Interface edits in an antibody Fv against a DUF4327 protein

The target was a DUF4327 domain-containing protein from Cyanophyceae.

Target sequence: MNTTIKYDIEVIKEEALQLVKKRLVNRQQPIYTLCKYIPHRDWVNFELELEKNEFLLRDRIIDLLNHESWEDDAGCI

Starting Fv (heavy chain HC, light chain LC, each numbered sequentially): VH: QVQLVQSGAEVKKPGASVKVSCKASGYTFTDYSMHWVRQAPGQGLEWVGWILRLTGRTFYAQKFRGRVTMTRDTSISTAYMELSRLRSDDTAVYYCARGGEGNGGGFGTFDPWGRGTLVTVSS VL: QAVLTQPPSVSGAPGQRVTISCTGSSSNIGADEFVHWYQQLPGTAPKLLIYENNNRPSGVPDRFSGSKSGTSASLAITGLQAEDEADYYCQSWDLSSRADVFGGGTQLTVL

The predicted pose of the binder on its target:
């Protein structure tokens, strides 16, 4: 049985939030910045899920997170 | 060799529509997005919009929304741009350009470009 | 009305070094967006010259180089040759308009 990790939009949002919290990326960076943390084999599924949910790889990470954390708003300069 | 071959020059009257084609060869058509960029005579480059590689969804620059439609036929590796309600200031060379993709670098680039299609709008 | 600002023209003699600036804003170059450069020879389509700030595609000589700092980018051409006479455009993604944006173009003259 070939099992692959599924990237649904909620998983993508959560992983992006964790990367922001770890300061590996920031909210003002493009979503495609996340790709260096995603295995190459999962890139198609990641892109497809974003497109289905009307996100572009060229949008900002903050657009993906959409008010999900007020912590970043309080700390944003 | 990767090539984008565009349809020939067009002369249109104000209020008409034009549909420019762009036939791709030398690569897997659905692995890359396609962009449209125009250049008015003696002017710089202006992005019109793009069609995404996986879903074929389209995004247009704000000034063209409502007047432009981008489509593709993946069975013949061909992209199209249709611009309606033409005005004299739509006179330009219209280029298709392959959007760079992926994890090897080049995301967000335009490579290659078609040779362009001159659209002249005159009364 | 170009979103990215370039000098309209630059010139240099054969063998010299020239630079072409490209100034954007916090919604594009300053938002950690890549800058790409295109060369347009007279009567031809643009050709990708530099991508992702400072990388050369295969076939582009190493006398072309790029850099980025803050809200600005620069294209440098060393060992200038007559065939470098062309228009040069910078390009980036603009987050606020969700569009690709270009500089107004720079006409390079080789004297």
């Amino acid at each position: 049985m070939n099992t692959t990790i599924k990237y649904d939009i909620e998983v993508i949002k959560e992983e992006a939030l964790q990367l922001v919290k770890k300061r590996l990326v920031n909210r003002q960076q493009p979503i495609y910045t996340l790709c260096k943390y995603i295995p190459h084999r999962d890139w198609v599924n990641f892109e497809l899920e974003l497109e289905k949910n009307e996100f572009l790889l060229r949008d900002r990470i903050i657009d993906l997170l959409n008010h999900e954390s007020w912590e970043d708003d309080a700390g944003c300069i | 060799q990767v090539q984008l071959v565009q349809s020939g020059a067009e002369v249109k009257k104000p209020g008409a529509s034009v549909k420019v084609s762009c036939k791709a060869s030398g690569y897997t058509f659905t692995d890359y997005s396609m962009h449209w960029v125009r250049q008015a005579p003696g002017q710089g480059l202006e992005w019109v919009g793009w069609i995404l590689r996986l879903t074929g969804r389209t995004f247009y620059a704000q000034k063209f929304r409502g007047r432009v439609t981008m489509t593709r036929d993946t069975s013949i590796s061909t992209a199209y741009m249709e611009l309606s309600r033409l005005r004299s200031d739509d006179t330009a060379v219209y280029y298709c350009a392959r959007g760079g993709e992926g994890n090897g670098g080049g995301f967000g680039t335009f490579d290659p470009w078609g040779r362009g299609t001159l659209v002249t709008v005159s009364s | 009305q170009a979103v990215l600002t370039q000098p309209p023209s630059v010139s240099g003699a054969p063998g010299q070094r020239v630079t072409i600036s490209c100034t954007g804003s916090s919604s594009n170059i300053g938002a950690d967006e890549f800058v790409h450069w295109y060369q347009q020879l007279p009567g031809t389509a643009p050709k990708l010259l530099i991508y992702e700030n400072n990388n050369r595609p295969s076939g582009v000589p190493d006398r072309f180089s790029g850099s980025k700092s803050g809200t600005s980018a620069s294209l440098a051409i060393t060992g200038l040759q007559a065939e470098d006479e062309a228009d040069y455009y910078c390009q980036s993604w603009d987050l606020s308009s969700r569009a690709d944006v270009f500089g107004g173009g720079t006409q390079l003259t080789v004297l």

All structures and effects on binding were a prediction model's estimates, not measurements.

(1) The first mutant combined HC L52Y, HC T55H and LC W93K, and was predicted to bind far more loosely than the starting design, which remained the incumbent. HC L52 had packed against target E51 and L56, HC T55 had hydrogen-bonded to target E51, and LC W93 had covered target L56 and R58. The mutant could not be placed reliably. Larger rings may have crowded target E51, and lysine may have repelled target R58.

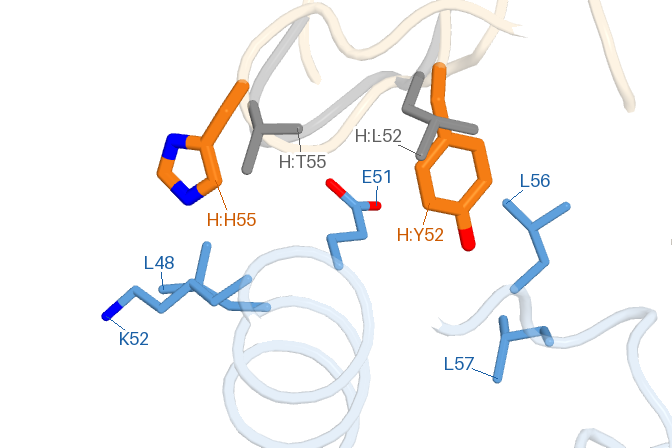
HC L52Y and T55H, overlaid on the earlier pose near target E51 and L56, with old side chains gray, new ones orange and target residues blue. Here and below, any dashes link polar atoms that lie close in one sampled model; the text follows the consensus of the predictions, so the two can differ.

(2) The predicted affinity conferred by HC L54V, LC W93M and LC D100W trailed the incumbent's by a wide margin. HC L54 had rested on target helix residues V44, E47 and L48, while LC D100 had formed a salt bridge with target R58. No dependable complex emerged, plausibly because that arginine lost both its counter-charge and the ring of LC W93.

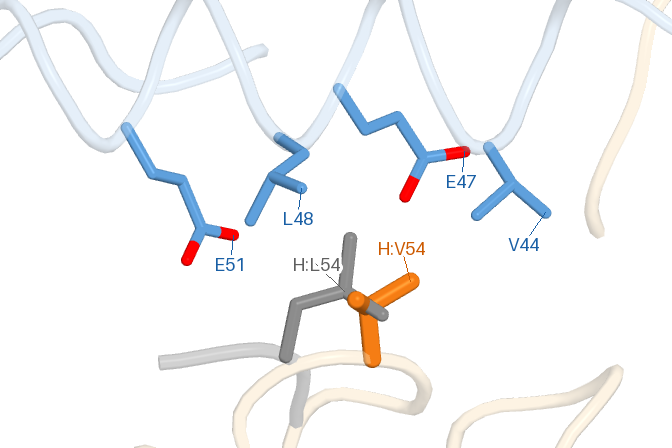
HC L54V beside target V44, E47, L48 and E51.

(3) In silico, the affinity of the HC R57Q, HC F107I mutant improved over the incumbent's, and both edits were kept. In CDR-H2, glutamine preserved the hydrogen bond to the target E51 backbone but gave up the salt bridge with target E54. In CDR-H3, isoleucine still met target Y32 and R58, though not L57. HC L54 gained packing on target E51, and HC W50 lost its packing on target R58. These contacts did not readily explain the gain.

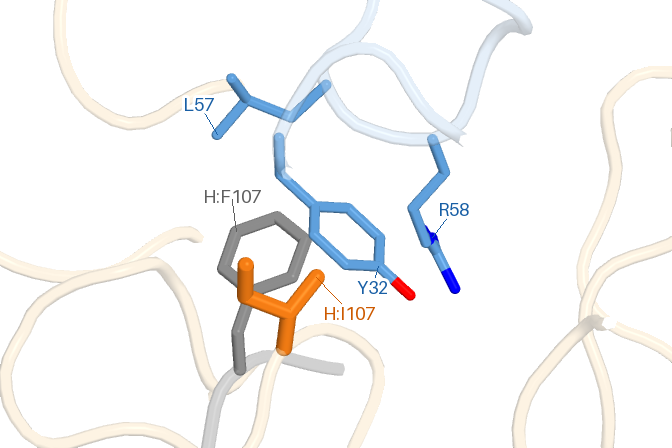
HC F107I beside target Y32, L57 and R58.

(4) Modelling placed HC R53P with HC L54N far below the incumbent. The arginine had paired with target E47, and the leucine had lain along target V44, E47, L48 and E51. The mutant's position was uncertain. Proline removed the charge and may have distorted CDR-H2, while asparagine was probably too polar to replace the leucine.

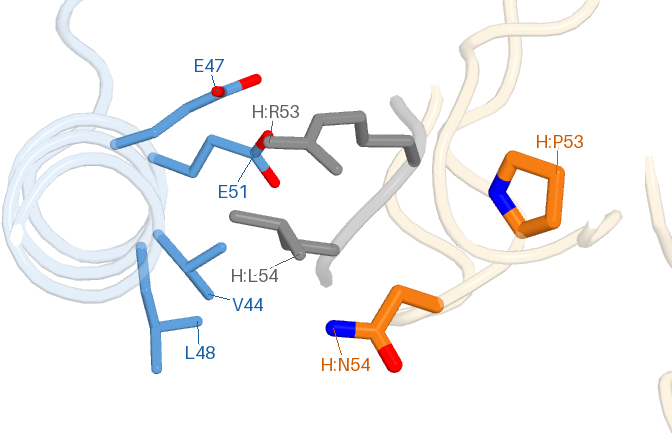
HC R53P and L54N, overlaid on the earlier pose near target V44, E47, L48 and E51.

(5) The HC G102N, LC D100K mutant was predicted to be a much weaker binder than the incumbent. HC G102 had made no consistent contact, whereas LC D100 had balanced the charge of target R58. Repulsion between the new lysine and that arginine seemed the likelier cause, but no reliable pose was available to support this.

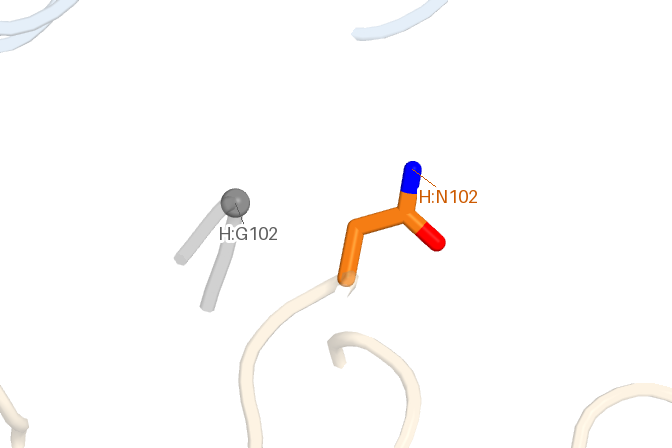
HC G102N, overlaid on the earlier pose, with no target residue close enough to draw.

(6) For the mutant carrying LC S26A, E33D and R98W, computed affinity declined sharply. LC S26 and E33 had only grazed target R60 and R58, respectively. LC R98, in CDR-L3, had bonded to the target E54 backbone, packed against target L56 and paired with target D59. Tryptophan could not supply that charge, which may explain why no convincing complex formed.

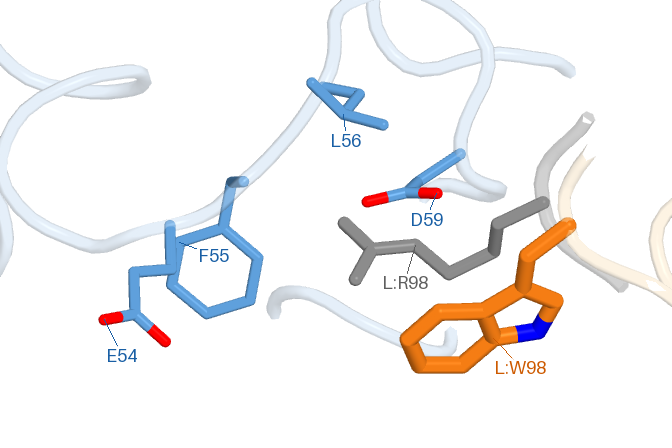
LC R98W, overlaid on the earlier pose near target E54, L56 and D59.

(7) HC L54H, LC A31E and LC R98H were evaluated together, giving a looser predicted binder than the incumbent. HC H54 added a hydrogen bond to target E47 but no longer packed on target V44, and LC E31 found no steady partner. LC H98 merely brushed target D59, and HC Q57 lost its bond to the target E51 backbone. The losses apparently outweighed the gains, which included LC D32 packing on target Q29.

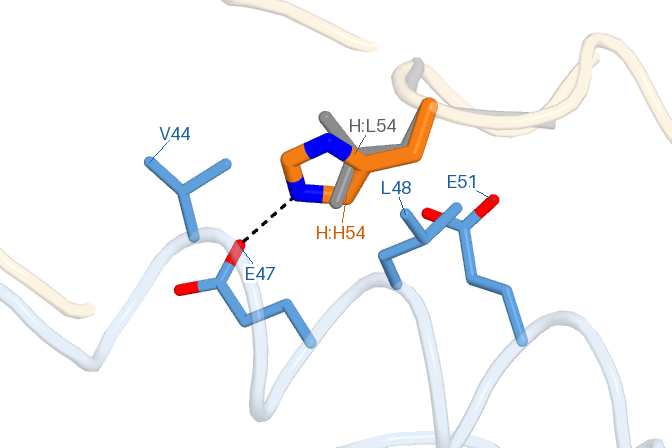
HC L54H near target V44, E47, L48 and E51, with the old binder overlaid on the new pose.

(8) The modelled affinity conferred by LC L95V exceeded that of the incumbent, and the edit was carried forward. Both leucine and valine at this CDR-L3 position packed against target R60, so the contacts offered no explanation. The shorter, beta-branched side chain may simply have fitted there more easily.

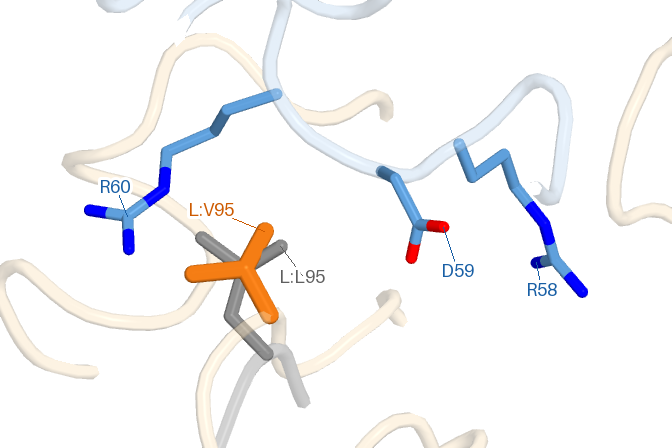
LC L95V beside target R58, D59 and R60.

(9) In silico, the affinity of the HC T55N, LC D32W, LC W93F mutant declined relative to the incumbent's. LC W32 turned glancing contacts into packing on target Q28, Q29 and P30. However, HC N55 lost threonine's side-chain hydrogen bond to target E51, and HC Q57 released that residue's backbone. LC F93 still packed on target R58 but lost target L56 and, lacking the indole NH, the bond to the R58 backbone. The extra CDR-L1 packing seemingly could not compensate.

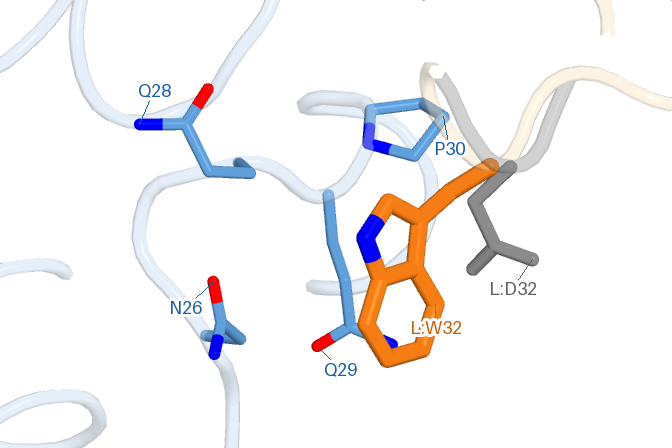
LC D32W beside target Q28, Q29 and P30.

(10) Prediction placed HC R53N far below the incumbent. The arginine had formed a salt bridge with target E47, and without it the Fv found no trustworthy pose. As a lone edit, this tied the loss to HC position 53, where a short, neutral amide presumably lacked both the reach and the charge required.

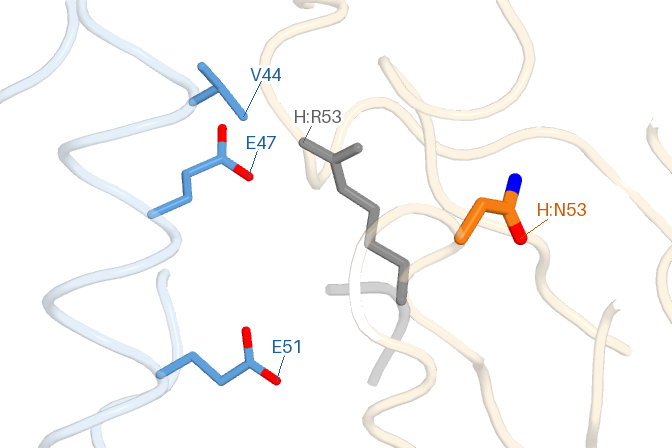
HC R53N beside target V44, E47 and E51.

(11) The HC H35Y, HC G108T mutant was a far weaker predicted binder than the incumbent. Both original residues had only skimmed target R58, as did the new tyrosine. Threonine packed against that arginine and hydrogen-bonded to it, but neighbouring HC I107 lost its packing on target Y32. Added bulk may have displaced CDR-H3.

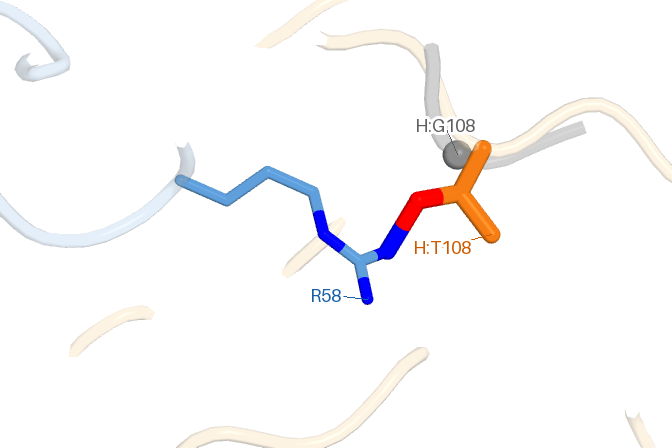
HC G108T beside target R58.

(12) For the HC N103D, LC D100P mutant, expected affinity fell steeply. HC N103 had packed against target W43 and LC D100 had paired with target R58, but neither replacement held a stable contact. HC I107 also lost the packing on target L57 seen in the incumbent's model. Either edit could have driven the decline.

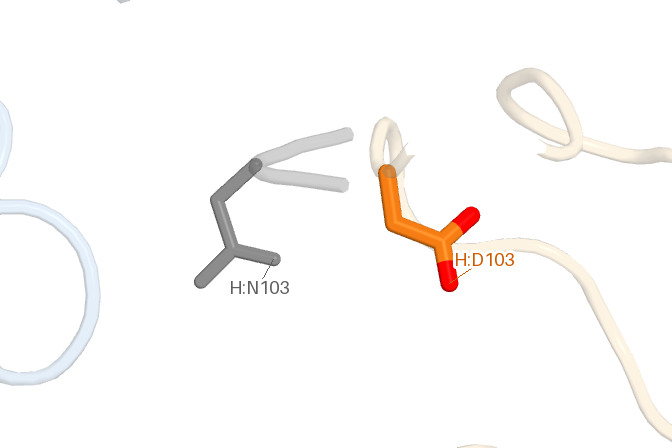
HC N103D, with the old binder overlaid on the new pose and no target residue within drawing range.

(13) HC L52W and HC G108K were evaluated as a pair, and the resulting binder was modelled as far looser than the incumbent. HC L52 had fitted against target E51 and L56, and HC G108 had lightly touched target R58. The binding mode was unresolved. Tryptophan may have been too large, and lysine may have brought a like charge too near the arginine.

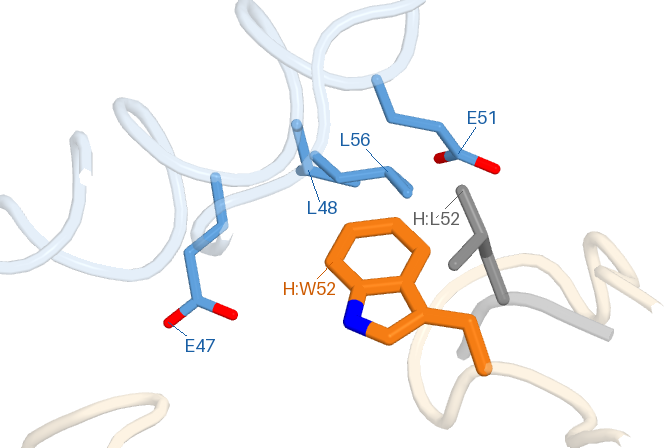
HC L52W beside target E47, L48, E51 and L56.

(14) The computed affinity conferred by LC F34L and LC R98G fell far short of the incumbent's. The edits removed an aromatic ring from beside target Y32 and the side chain that had engaged target E54, L56 and D59. No credible pose remained, consistent with a need for LC R98, although that position was never edited alone.

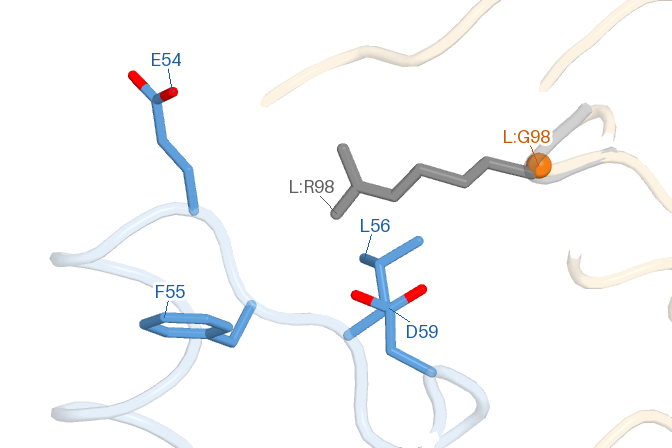
LC R98G beside target E54, L56 and D59.

(15) In silico, the HC L52I, HC L54I mutant was about on par with the incumbent, which was retained. HC I52 kept the packing on target E51 and L56, while HC I54 lost target V44 but made a backbone hydrogen bond to target E51. LC D32 and E33 gained contacts around target Q29, P30 and Y32, whereas HC Q57 and N103 lost theirs with target E51 and W43. These shifts appeared to cancel.

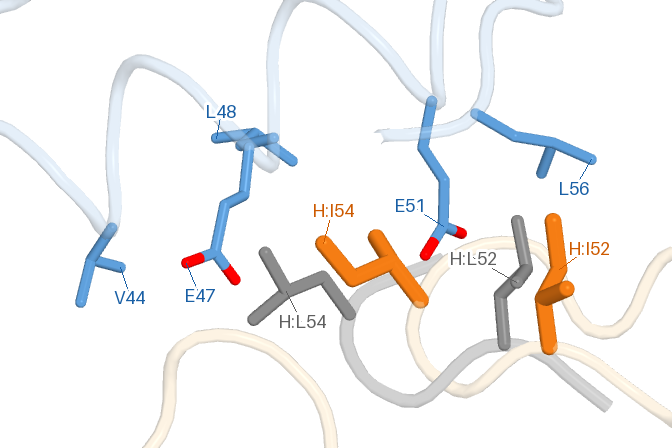
HC L52I and L54I beside target V44, E47, L48, E51 and L56.

(16) Modelling ranked HC F59A with LC D100Q far below the incumbent. Alanine removed a ring that had lain against target L56, and glutamine neutralised the partner of target R58. The complex could not be modelled with confidence, and either loss could have been responsible.

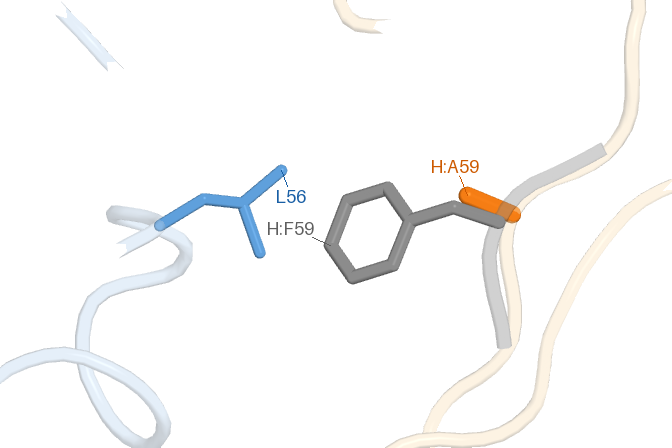
HC F59A, overlaid on the earlier pose near target L56.

(17) The mutant carrying HC Q57K, G100H and G105K was predicted to be a stronger binder than the incumbent, and replaced it. HC K57 bonded to the backbone of target K52 instead of E51 and restored the packing and salt bridge with target E54. HC H100 and K105 made no persistent target contact, yet HC G102 gained a backbone hydrogen bond to target E47, and HC N103 gained packing on target C35. The restored charge pair, a reshaped CDR-H3 or both may have helped.

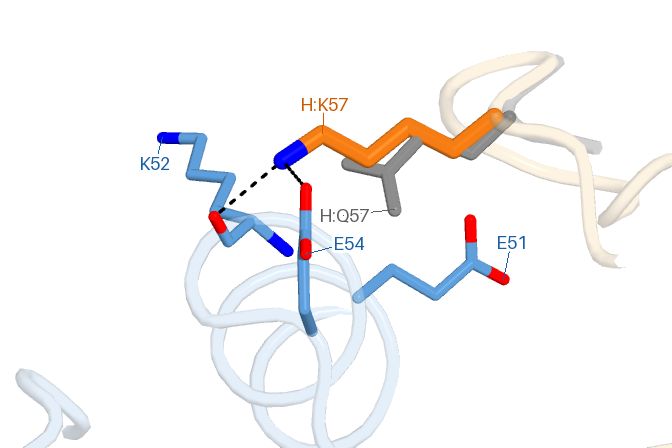
HC Q57K beside target E51, K52 and E54.

Mutant 17 was the best design overall, with a confidently modelled interface and far better predicted binding than the start. Its net edits were HC R57K, G100H, G105K and F107I, and LC L95V.

Final sequence: VH: QVQLVQSGAEVKKPGASVKVSCKASGYTFTDYSMHWVRQAPGQGLEWVGWILRLTGKTFYAQKFRGRVTMTRDTSISTAYMELSRLRSDDTAVYYCARGHEGNGKGIGTFDPWGRGTLVTVSS VL: QAVLTQPPSVSGAPGQRVTISCTGSSSNIGADEFVHWYQQLPGTAPKLLIYENNNRPSGVPDRFSGSKSGTSASLAITGLQAEDEADYYCQSWDVSSRADVFGGGTQLTVL

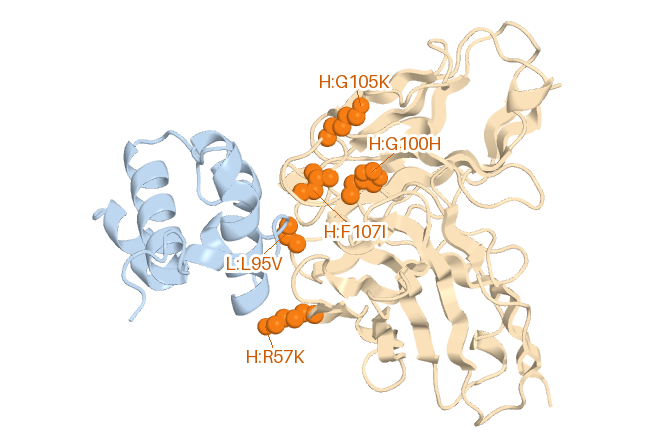
The final complex, with the target pale blue, the binder pale orange and side chains that differ from the start as orange spheres.

Overall, the predictions favored matching the target's charges: HC R53 against target E47, HC K57 against target E54, LC R98 against target D59, and LC D100 against target R58. Only HC R53 was tested in isolation, and HC position 57 also tolerated glutamine. Around these pairs, they favored branched aliphatic residues at HC 52, 54 and 107, valine at LC 95, and hydrogen-bonding threonine at HC 55. The best design also kept HC W50, HC F59 and LC W93 around target L56, LC F34 on target Y32, and neutral HC N103 on target C35 and W43.

The predictions argued against replacing HC R53 and, on the evidence of combined edits, against replacing LC W93, R98 or D100, placing large rings at HC 52, or adding bulk at HC 108 beside target R58.